# Side-chain edits in a minibinder against a bacterial acyltransferase domain

This site mixes greasy aromatic and aliphatic side chains with acids, bases and amides, so a binder must cover the former without stranding the latter away from water. The target is a UDP-3-O-[3-hydroxymyristoyl] glucosamine N-acyltransferase non-repeat region domain-containing protein from Bacteroidota, and the binder has 76 residues. Every structure and outcome here is a model's prediction, not an experimental result.

Target sequence: MQLAQPISVKQAAEILNCTYKGDGEILINGINEIHKVTTGDLTFVDVPKYYVKALNSAATVILINQETDFPEGKALIISQEPFTDFNKLVNHFRSEEKPAKYSHWNKFRFGGWDKG

Starting binder: MLMEGLKNPAFKKRFDKYVELMAKFGVSEKEVKELLKDIDPKILDSMFRNIEDAKGEELQKEIALRIWNKFSYYNQ

Predicted starting complex, target first:
Amino acid sequence: MQLAQPISVKQAAEILNCTYKGDGEILINGINEIHKVTTGDLTFVDVPKYYVKALNSAATVILINQETDFPEGKALIISQEPFTDFNKLVNHFRSEEKPAKYSHWNKFRFGGWDKG
Amino acid sequence: MLMEGLKNPAFKKRFDKYVELMAKFGVSEKEVKELLKDIDPKILDSMFRNIEDAKGEELQKEIALRIWNKFSYYNQ
Repeated sequence: MQLAQPISVKQAAEILNCTYKGDGEILINGINEIHKVTTGDLTFVDVPKYYVKALNSAATVILINQETDFPEGKALIISQEPFTDFNKLVNHFRSEEKPAKYSHWNKFRFGGWDKG
Repeated sequence: MLMEGLKNPAFKKRFDKYVELMAKFGVSEKEVKELLKDIDPKILDSMFRNIEDAKGEELQKEIALRIWNKFSYYNQ
């Protein structure tokens, strides 16, 4: 999901009522699941076994349930339930956008403009 | 770990709902169990509660697929 306007790590943390680590002025351009992330995306991880994989992904901001070391140029948002807070962010920005239809297995989509 | 968590009736109910949703994407219960077998049931239950709290079947399917895609990626 691409954001209509970038938001800062600090702003995202305020929406979620969470703390953050790293530079709070880092911008988030999109909110995506780990398998789709690109630079400027926020993603989440909530299983310690997979922290390293998430932190070394293309995502710039990681919504995570424990503070940990992280690569330069990235930031953490510390959440007790990262999956829930990820869904909160998606719903927050999706409710500011026009609702769209989904198709089955083809991919996550909105509206009539994206019919496969 | 998953099989131990399935002894809890509340968790099993949420798991069965997840299986029902994933069946709409052509995923069998066996495939769901294989993907999630080593994940802590407390973590899974937290994710499944997001499905229970979601408004409408389309959002429930979106969240179910998000769980699937997350753990599918981790197992690559």

Each trial edits the running best, initially the starting binder, and is compared with it. Edits are carried forward only where stated.

## The target's Phe83 helix and the surrounding surface

Trial 1. Following the edit of Asn50 to Asp, the complex is predicted to show impaired binding. In binder helix 4, Asn50 rests against target Phe83 and Thr84 and hydrogen-bonds to Thr84 and Asn87. Aspartate keeps all but the bond to Asn87. It cannot donate a hydrogen bond as the amide can, and its charge probably sits poorly beside the phenyl ring.

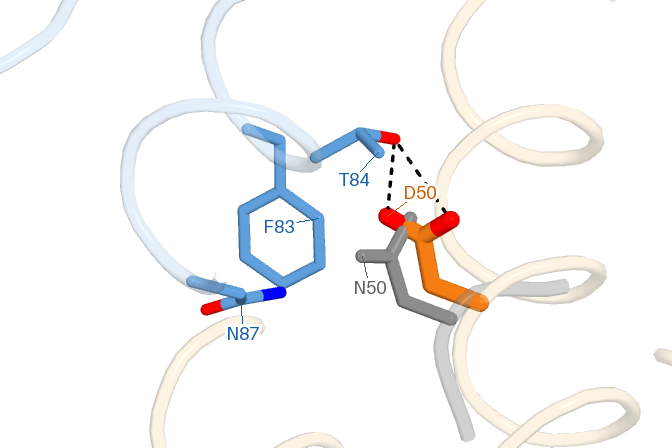
Binder Asn50 to Asp near target Phe83, Thr84 and Asn87, with the old side chain gray, the new one orange and target residues blue. These views use one predicted model apiece and draw its polar contacts as dashes; a bond that most other predictions lack is treated as absent in the text.

Trial 2. The variant with Gly26 to Phe and Asn69 to Ala, modelled with the target, is seemingly no different as a binder. Neither residue at loop position 26 holds a steady contact. In helix 5, Asn69 lies against target His35, whereas alanine only grazes His35 and Glu33. The pose shifts and binder Asn75 gains a hydrogen bond to target Tyr50, which may offset the lost packing.

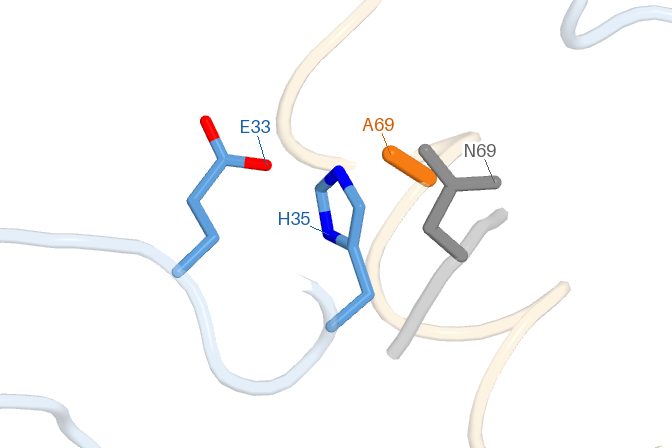
Binder Asn69 to Ala, with target Glu33 and His35.

Trial 3. In our computational screen, Ala10 to Glu is predicted to leave binding essentially unchanged. This position in binder helix 2 has no lasting contact with the target before or after, so the added charge presumably has little to act on.

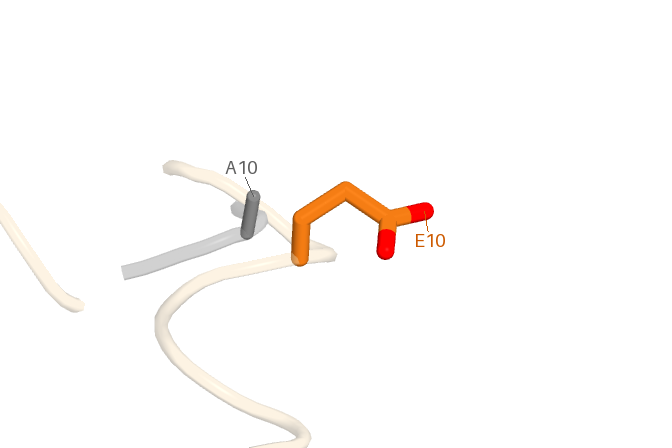
Binder Ala10 to Glu, with no target residue close enough to be drawn.

Trial 4. Following Lys70 to Gln and Tyr73 to Asn, modelled binding is greatly impaired. Both lie in binder helix 5, where Lys70 leans on target Phe44 and forms a salt bridge with Asp46, while Tyr73 covers Ile34, His35 and Lys53. The variant cannot be placed reliably. Neutral amides supply neither the charge nor the ring, but the cost cannot be divided between the edits.

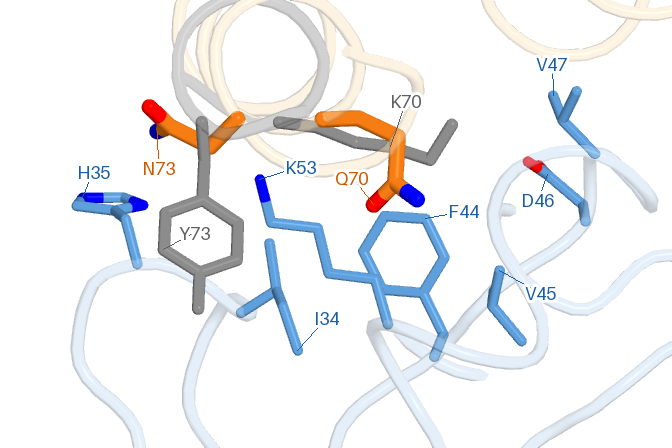
Binder Lys70 to Gln and Tyr73 to Asn, laid onto the earlier pose near target Ile34, His35, Phe44, Asp46 and Lys53.

Trial 5. The Arg66 to Lys variant is predicted to be a far weaker binder. From helix 5, Arg66 lies along target Glu33, Phe83 and Phe86, with a salt bridge to Glu33 and a hydrogen bond to Asn87. With lysine, the model finds no dependable arrangement. The charge is conserved, so this particular sequence seems to rely on the flat guanidinium group, which can reach several partners at once.

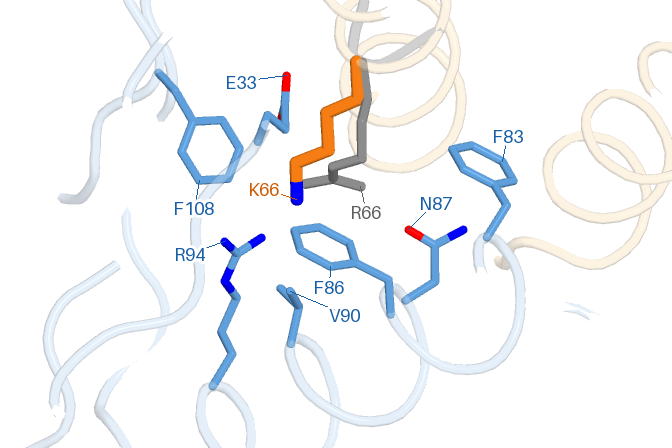
Binder Arg66 to Lys, laid onto the earlier pose near target Glu33, Phe83, Phe86 and Asn87.

Trial 6. In the screen, Glu58 to Asp is predicted to make little difference to binding. Neither acid at this position in binder helix 5 engages the target steadily, and shortening the side chain preserves its charge.

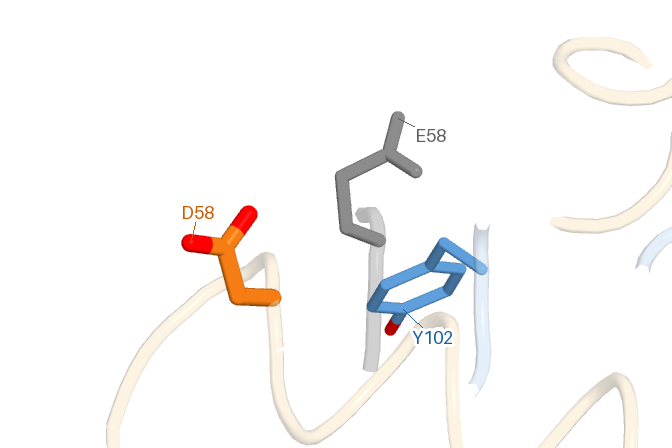
Binder Glu58 to Asp, with target Tyr102.

Trial 7. Following Leu59 to Phe and Arg66 to Lys, the complex is predicted to show greatly improved binding. At position 59 in helix 5, leucine brushes target Asn91 and phenylalanine brushes Arg94. Lys66 still lies against target Glu33 and Phe83 and bonds to Asn87, but it loses Phe86 and the salt bridge and sits near the like charge of Arg94. Binder Ile39 now meets target Tyr50, and binder Ile43 meets target Asp46.

Since Lys66 alone fares badly, Phe59 makes the difference, although it is never tried without Lys66 and its faint contact does not explain the gain. Both edits are carried forward in the new running best.

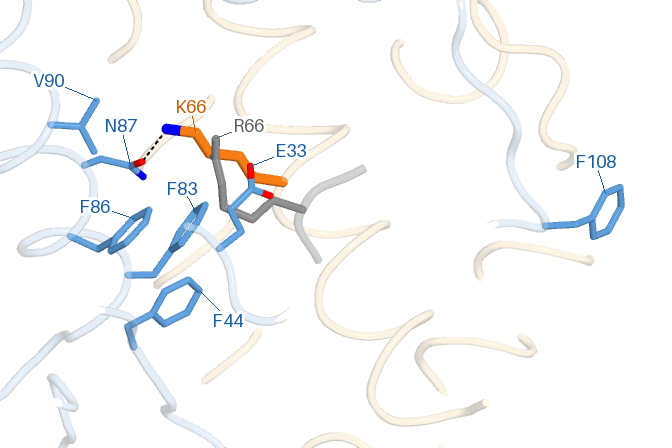
Binder Arg66 to Lys, with target Glu33, Phe83, Phe86 and Asn87.

Trial 8. The variant with Glu62 to Gln and Tyr74 to Met, modelled with the target, is seemingly a much weaker binder. In helix 5, Glu62 forms a salt bridge with target Arg94, and Tyr74 nestles against Ile34, Tyr50 and Lys53. No trustworthy complex emerges for the variant. Glutamine removes the charge and methionine the ring, and either loss could be responsible.

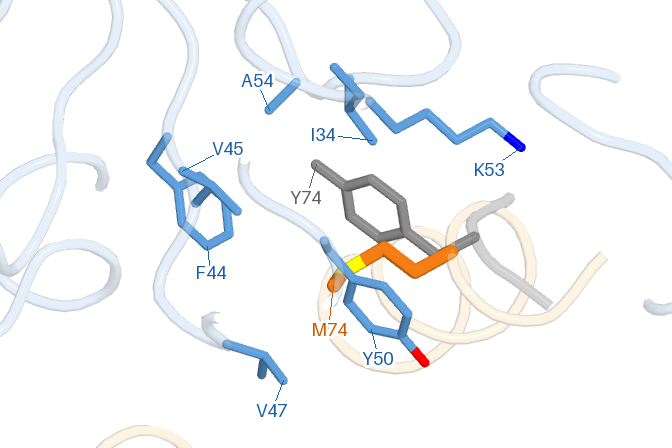
Binder Tyr74 to Met, laid onto the earlier pose near target Ile34, Tyr50 and Lys53.

Trial 9. In the screen, Glu58 to Gly with Ile63 to Phe is predicted to weaken binding sharply. Binder Glu58 has no steady partner here, while Ile63 sits against target Phe83. The variant's placement is too uncertain to assign contacts. Glycine may loosen helix 5, or the larger ring may crowd Phe83, and this trial cannot distinguish the two.

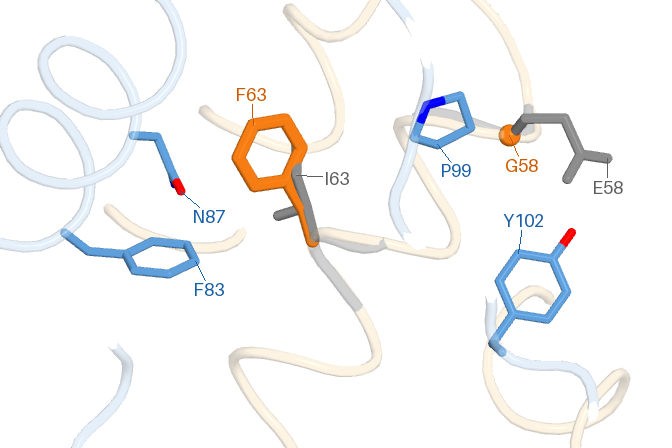
Binder Glu58 to Gly and Ile63 to Phe, laid onto the earlier pose near target Phe83, Asn87, Pro99 and Tyr102.

## The target's Phe44 to Tyr50 segment and the interface rim

Trial 10. Following Lys70 to Tyr, predicted binding is greatly improved. Lysine offers contact with target Phe44 and a salt bridge to Asp46. Tyrosine spreads across Phe44, Val45, Asp46 and Tyr50, and hydrogen-bonds to both the side chain and the backbone of Asp46. Elsewhere, binder Ser46 gains a hydrogen bond to target Glu81, and binder Ile39 loses its packing against Tyr50.

The ring appears to cover more nonpolar surface while its hydroxyl satisfies the aspartate, so a positive charge seems unnecessary here. Tyr70 joins the running best.

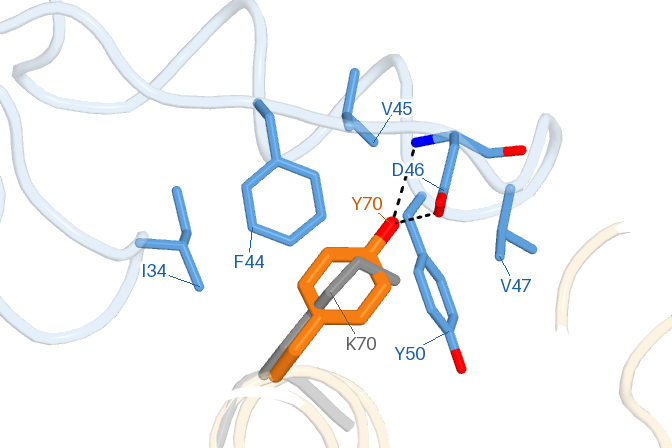
Binder Lys70 to Tyr, with target Phe44, Val45, Asp46 and Tyr50.

Trial 11. The variant with Val27 to Glu and Asp38 to Glu is, as modelled, about as strong a binder as the running best. Both positions lie in binder loops. Residue 27 makes no stable contact in either form, and either acid at 38 only skims target Lys49, so the interface is little altered.

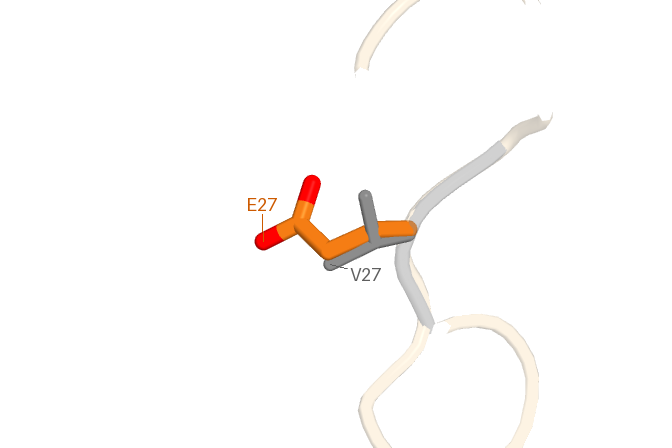
Binder Val27 to Glu, with the old binder laid onto the new pose and no target residue near enough to be drawn.

Trial 12. In the screen, Phe25 to Ile is predicted to leave binding much as it is. Phe25, in binder helix 2, rests on target Trp105, whereas isoleucine finds no consistent partner. This aromatic pairing therefore seems to contribute little.

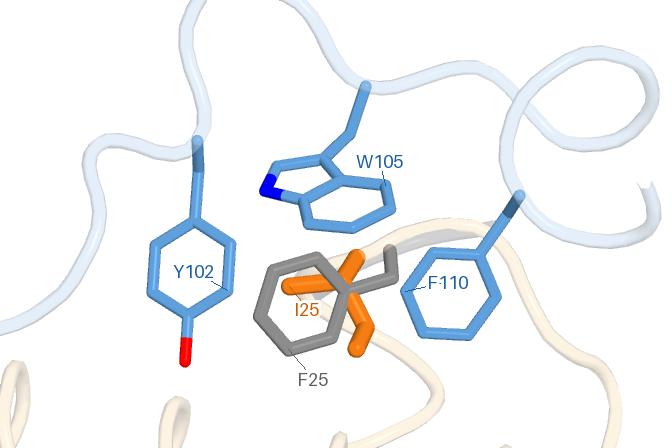
Binder Phe25 to Ile, with target Tyr102, Trp105 and Phe110.

Trial 13. Following Phe71 to Trp, the complex is predicted to show impaired binding. Either ring at this helix 5 position contacts target Val47 and Tyr50. However, binder Ile43 parts from target Asp46 and Val47, and binder Ser46 loses its bond to Glu81. Binder Leu65, Trp68 and Asn75 gain contacts with target Tyr102, Lys107 and Tyr50, respectively, evidently without compensating. The bulkier indole may push helix 4 away from the target.

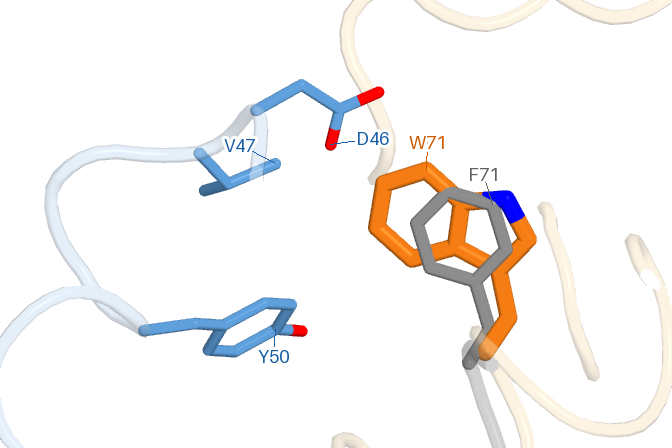
Binder Phe71 to Trp, with target Asp46, Val47 and Tyr50.

## The target's Pro99 loop and the Ile34–His35 patch

Trial 14. The variant with Glu58 to Gln and Phe71 to Leu, modelled with the target, is seemingly a weaker binder. In the running best, Glu58 now lies against target Pro99 and hydrogen-bonds to Tyr102, and glutamine does neither. Leu71 keeps target Tyr50 but loses Val47, perhaps because it is smaller.

The pose shifts, bringing binder Ser46 against target Glu81 but separating binder Met47, Asn50 and Phe59 from target Phe44, Asn87 and Pro99, respectively. Either edit could drive this movement.

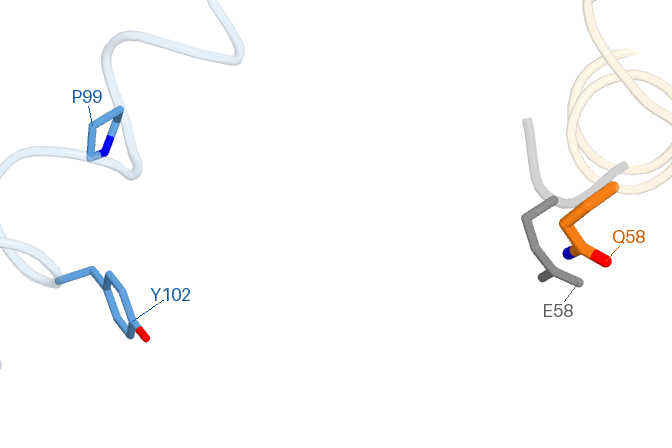
Binder Glu58 to Gln, with target Pro99 and Tyr102.

Trial 15. In the screen, Phe71 to Trp with Tyr73 to Arg is predicted to weaken binding greatly. Trp71 again keeps target Val47 and Tyr50. Unlike tyrosine, Arg73 no longer covers target Ile34 and Lys53. It retains His35, reaches Phe110 and hydrogen-bonds to the Arg109 backbone, while its own backbone bonds to Lys53.

Binder Tyr74 gains contacts with target Phe44, Val45 and Lys53, but binder Ile43, Met47 and Tyr70 lose target Asp46, Phe44 and Val45, respectively. The drop exceeds that for Trp71 alone, suggesting that arginine is a poor substitute for a ring beside Ile34.

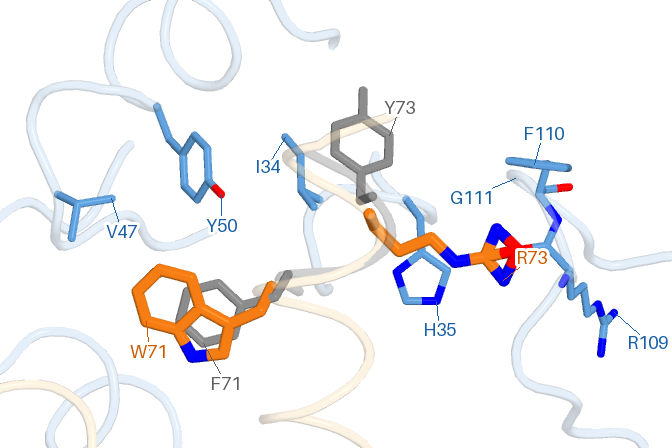
Binder Tyr73 to Arg and Phe71 to Trp, with target Ile34, His35, Val47, Tyr50, Arg109 and Phe110.

Trial 16. Following Leu65 to Met and Tyr73 to Trp, predicted binding is about the same. At position 65 in binder helix 5, methionine exchanges leucine's contact with target Trp105 for one with Trp113. Trp73 covers target Ile34, His35 and Lys53 as tyrosine does, which suggests that this patch accepts either aromatic face.

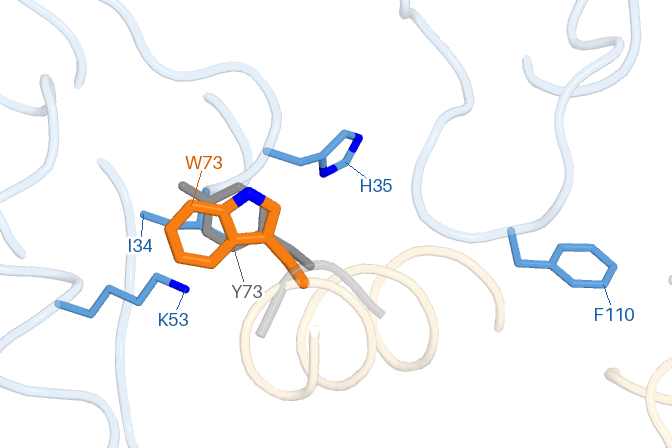
Binder Tyr73 to Trp, with target Ile34, His35, Lys53 and Phe110.

Trial 17. The variant with Ile39 to Lys and Glu58 to Asp is seemingly no different as a binder in the model. From a binder loop, Ile39 grazes target Val47, Lys49 and Tyr50, and lysine grazes only Tyr50. Asp58 stays against target Pro99 but loses the hydrogen bond to Tyr102. Binder Glu62 and Leu65 pick up target Ala100 and Tyr102, respectively, possibly making up for a small loss.

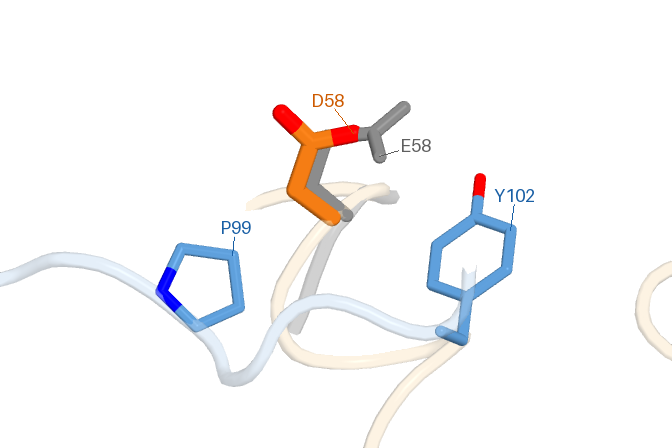
Binder Glu58 to Asp, with target Pro99 and Tyr102.

## The interface as a whole

The overall best is the design from trial 10, carrying Leu59 to Phe, Arg66 to Lys and Lys70 to Tyr. It is predicted to bind far better than the starting binder, and its interface is modelled with confidence.

Final binder: MLMEGLKNPAFKKRFDKYVELMAKFGVSEKEVKELLKDIDPKILDSMFRNIEDAKGEEFQKEIALKIWNYFSYYNQ

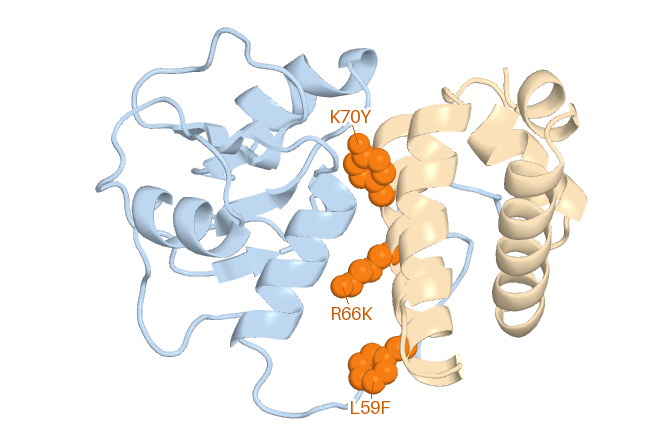
The whole final complex, with the target pale blue, the binder pale orange and side chains that differ from the start as orange spheres.

The predictions favor a binder whose helix 5 lays aromatic rings across the target's nonpolar surface. Tyr70 has the clearest support, covering target Phe44 and Tyr50 while hydrogen-bonding to Asp46. Position 71 does best with phenylalanine against target Val47 and Tyr50. Position 73 suits tyrosine, or apparently tryptophan, over target Ile34 and His35, with binder Tyr74 alongside.

Around target Phe83, the favored design places nonpolar Met47 and Ile63, with a neutral amide at position 50 bonding to target Thr84 and Asn87. Position 66 carries a long basic side chain, and lysine is favored only in the company of Phe59, which in the final model lies against target Glu97, Lys98 and Pro99. Binder Glu62 and Arg49 form salt bridges with target Arg94 and Glu81, respectively, although neither is tested in isolation.

The predictions argue against aspartate at binder position 50, tryptophan at 71 and lysine at 66 without Phe59. Less certainly, because the edits come in pairs, they discourage removing the rings at 71, 73 or 74, neutralizing Glu62 or enlarging Ile63. Peripheral binder positions 10, 25, 26, 27, 38 and 39 appear to tolerate the substitutions tried, with no predicted gain.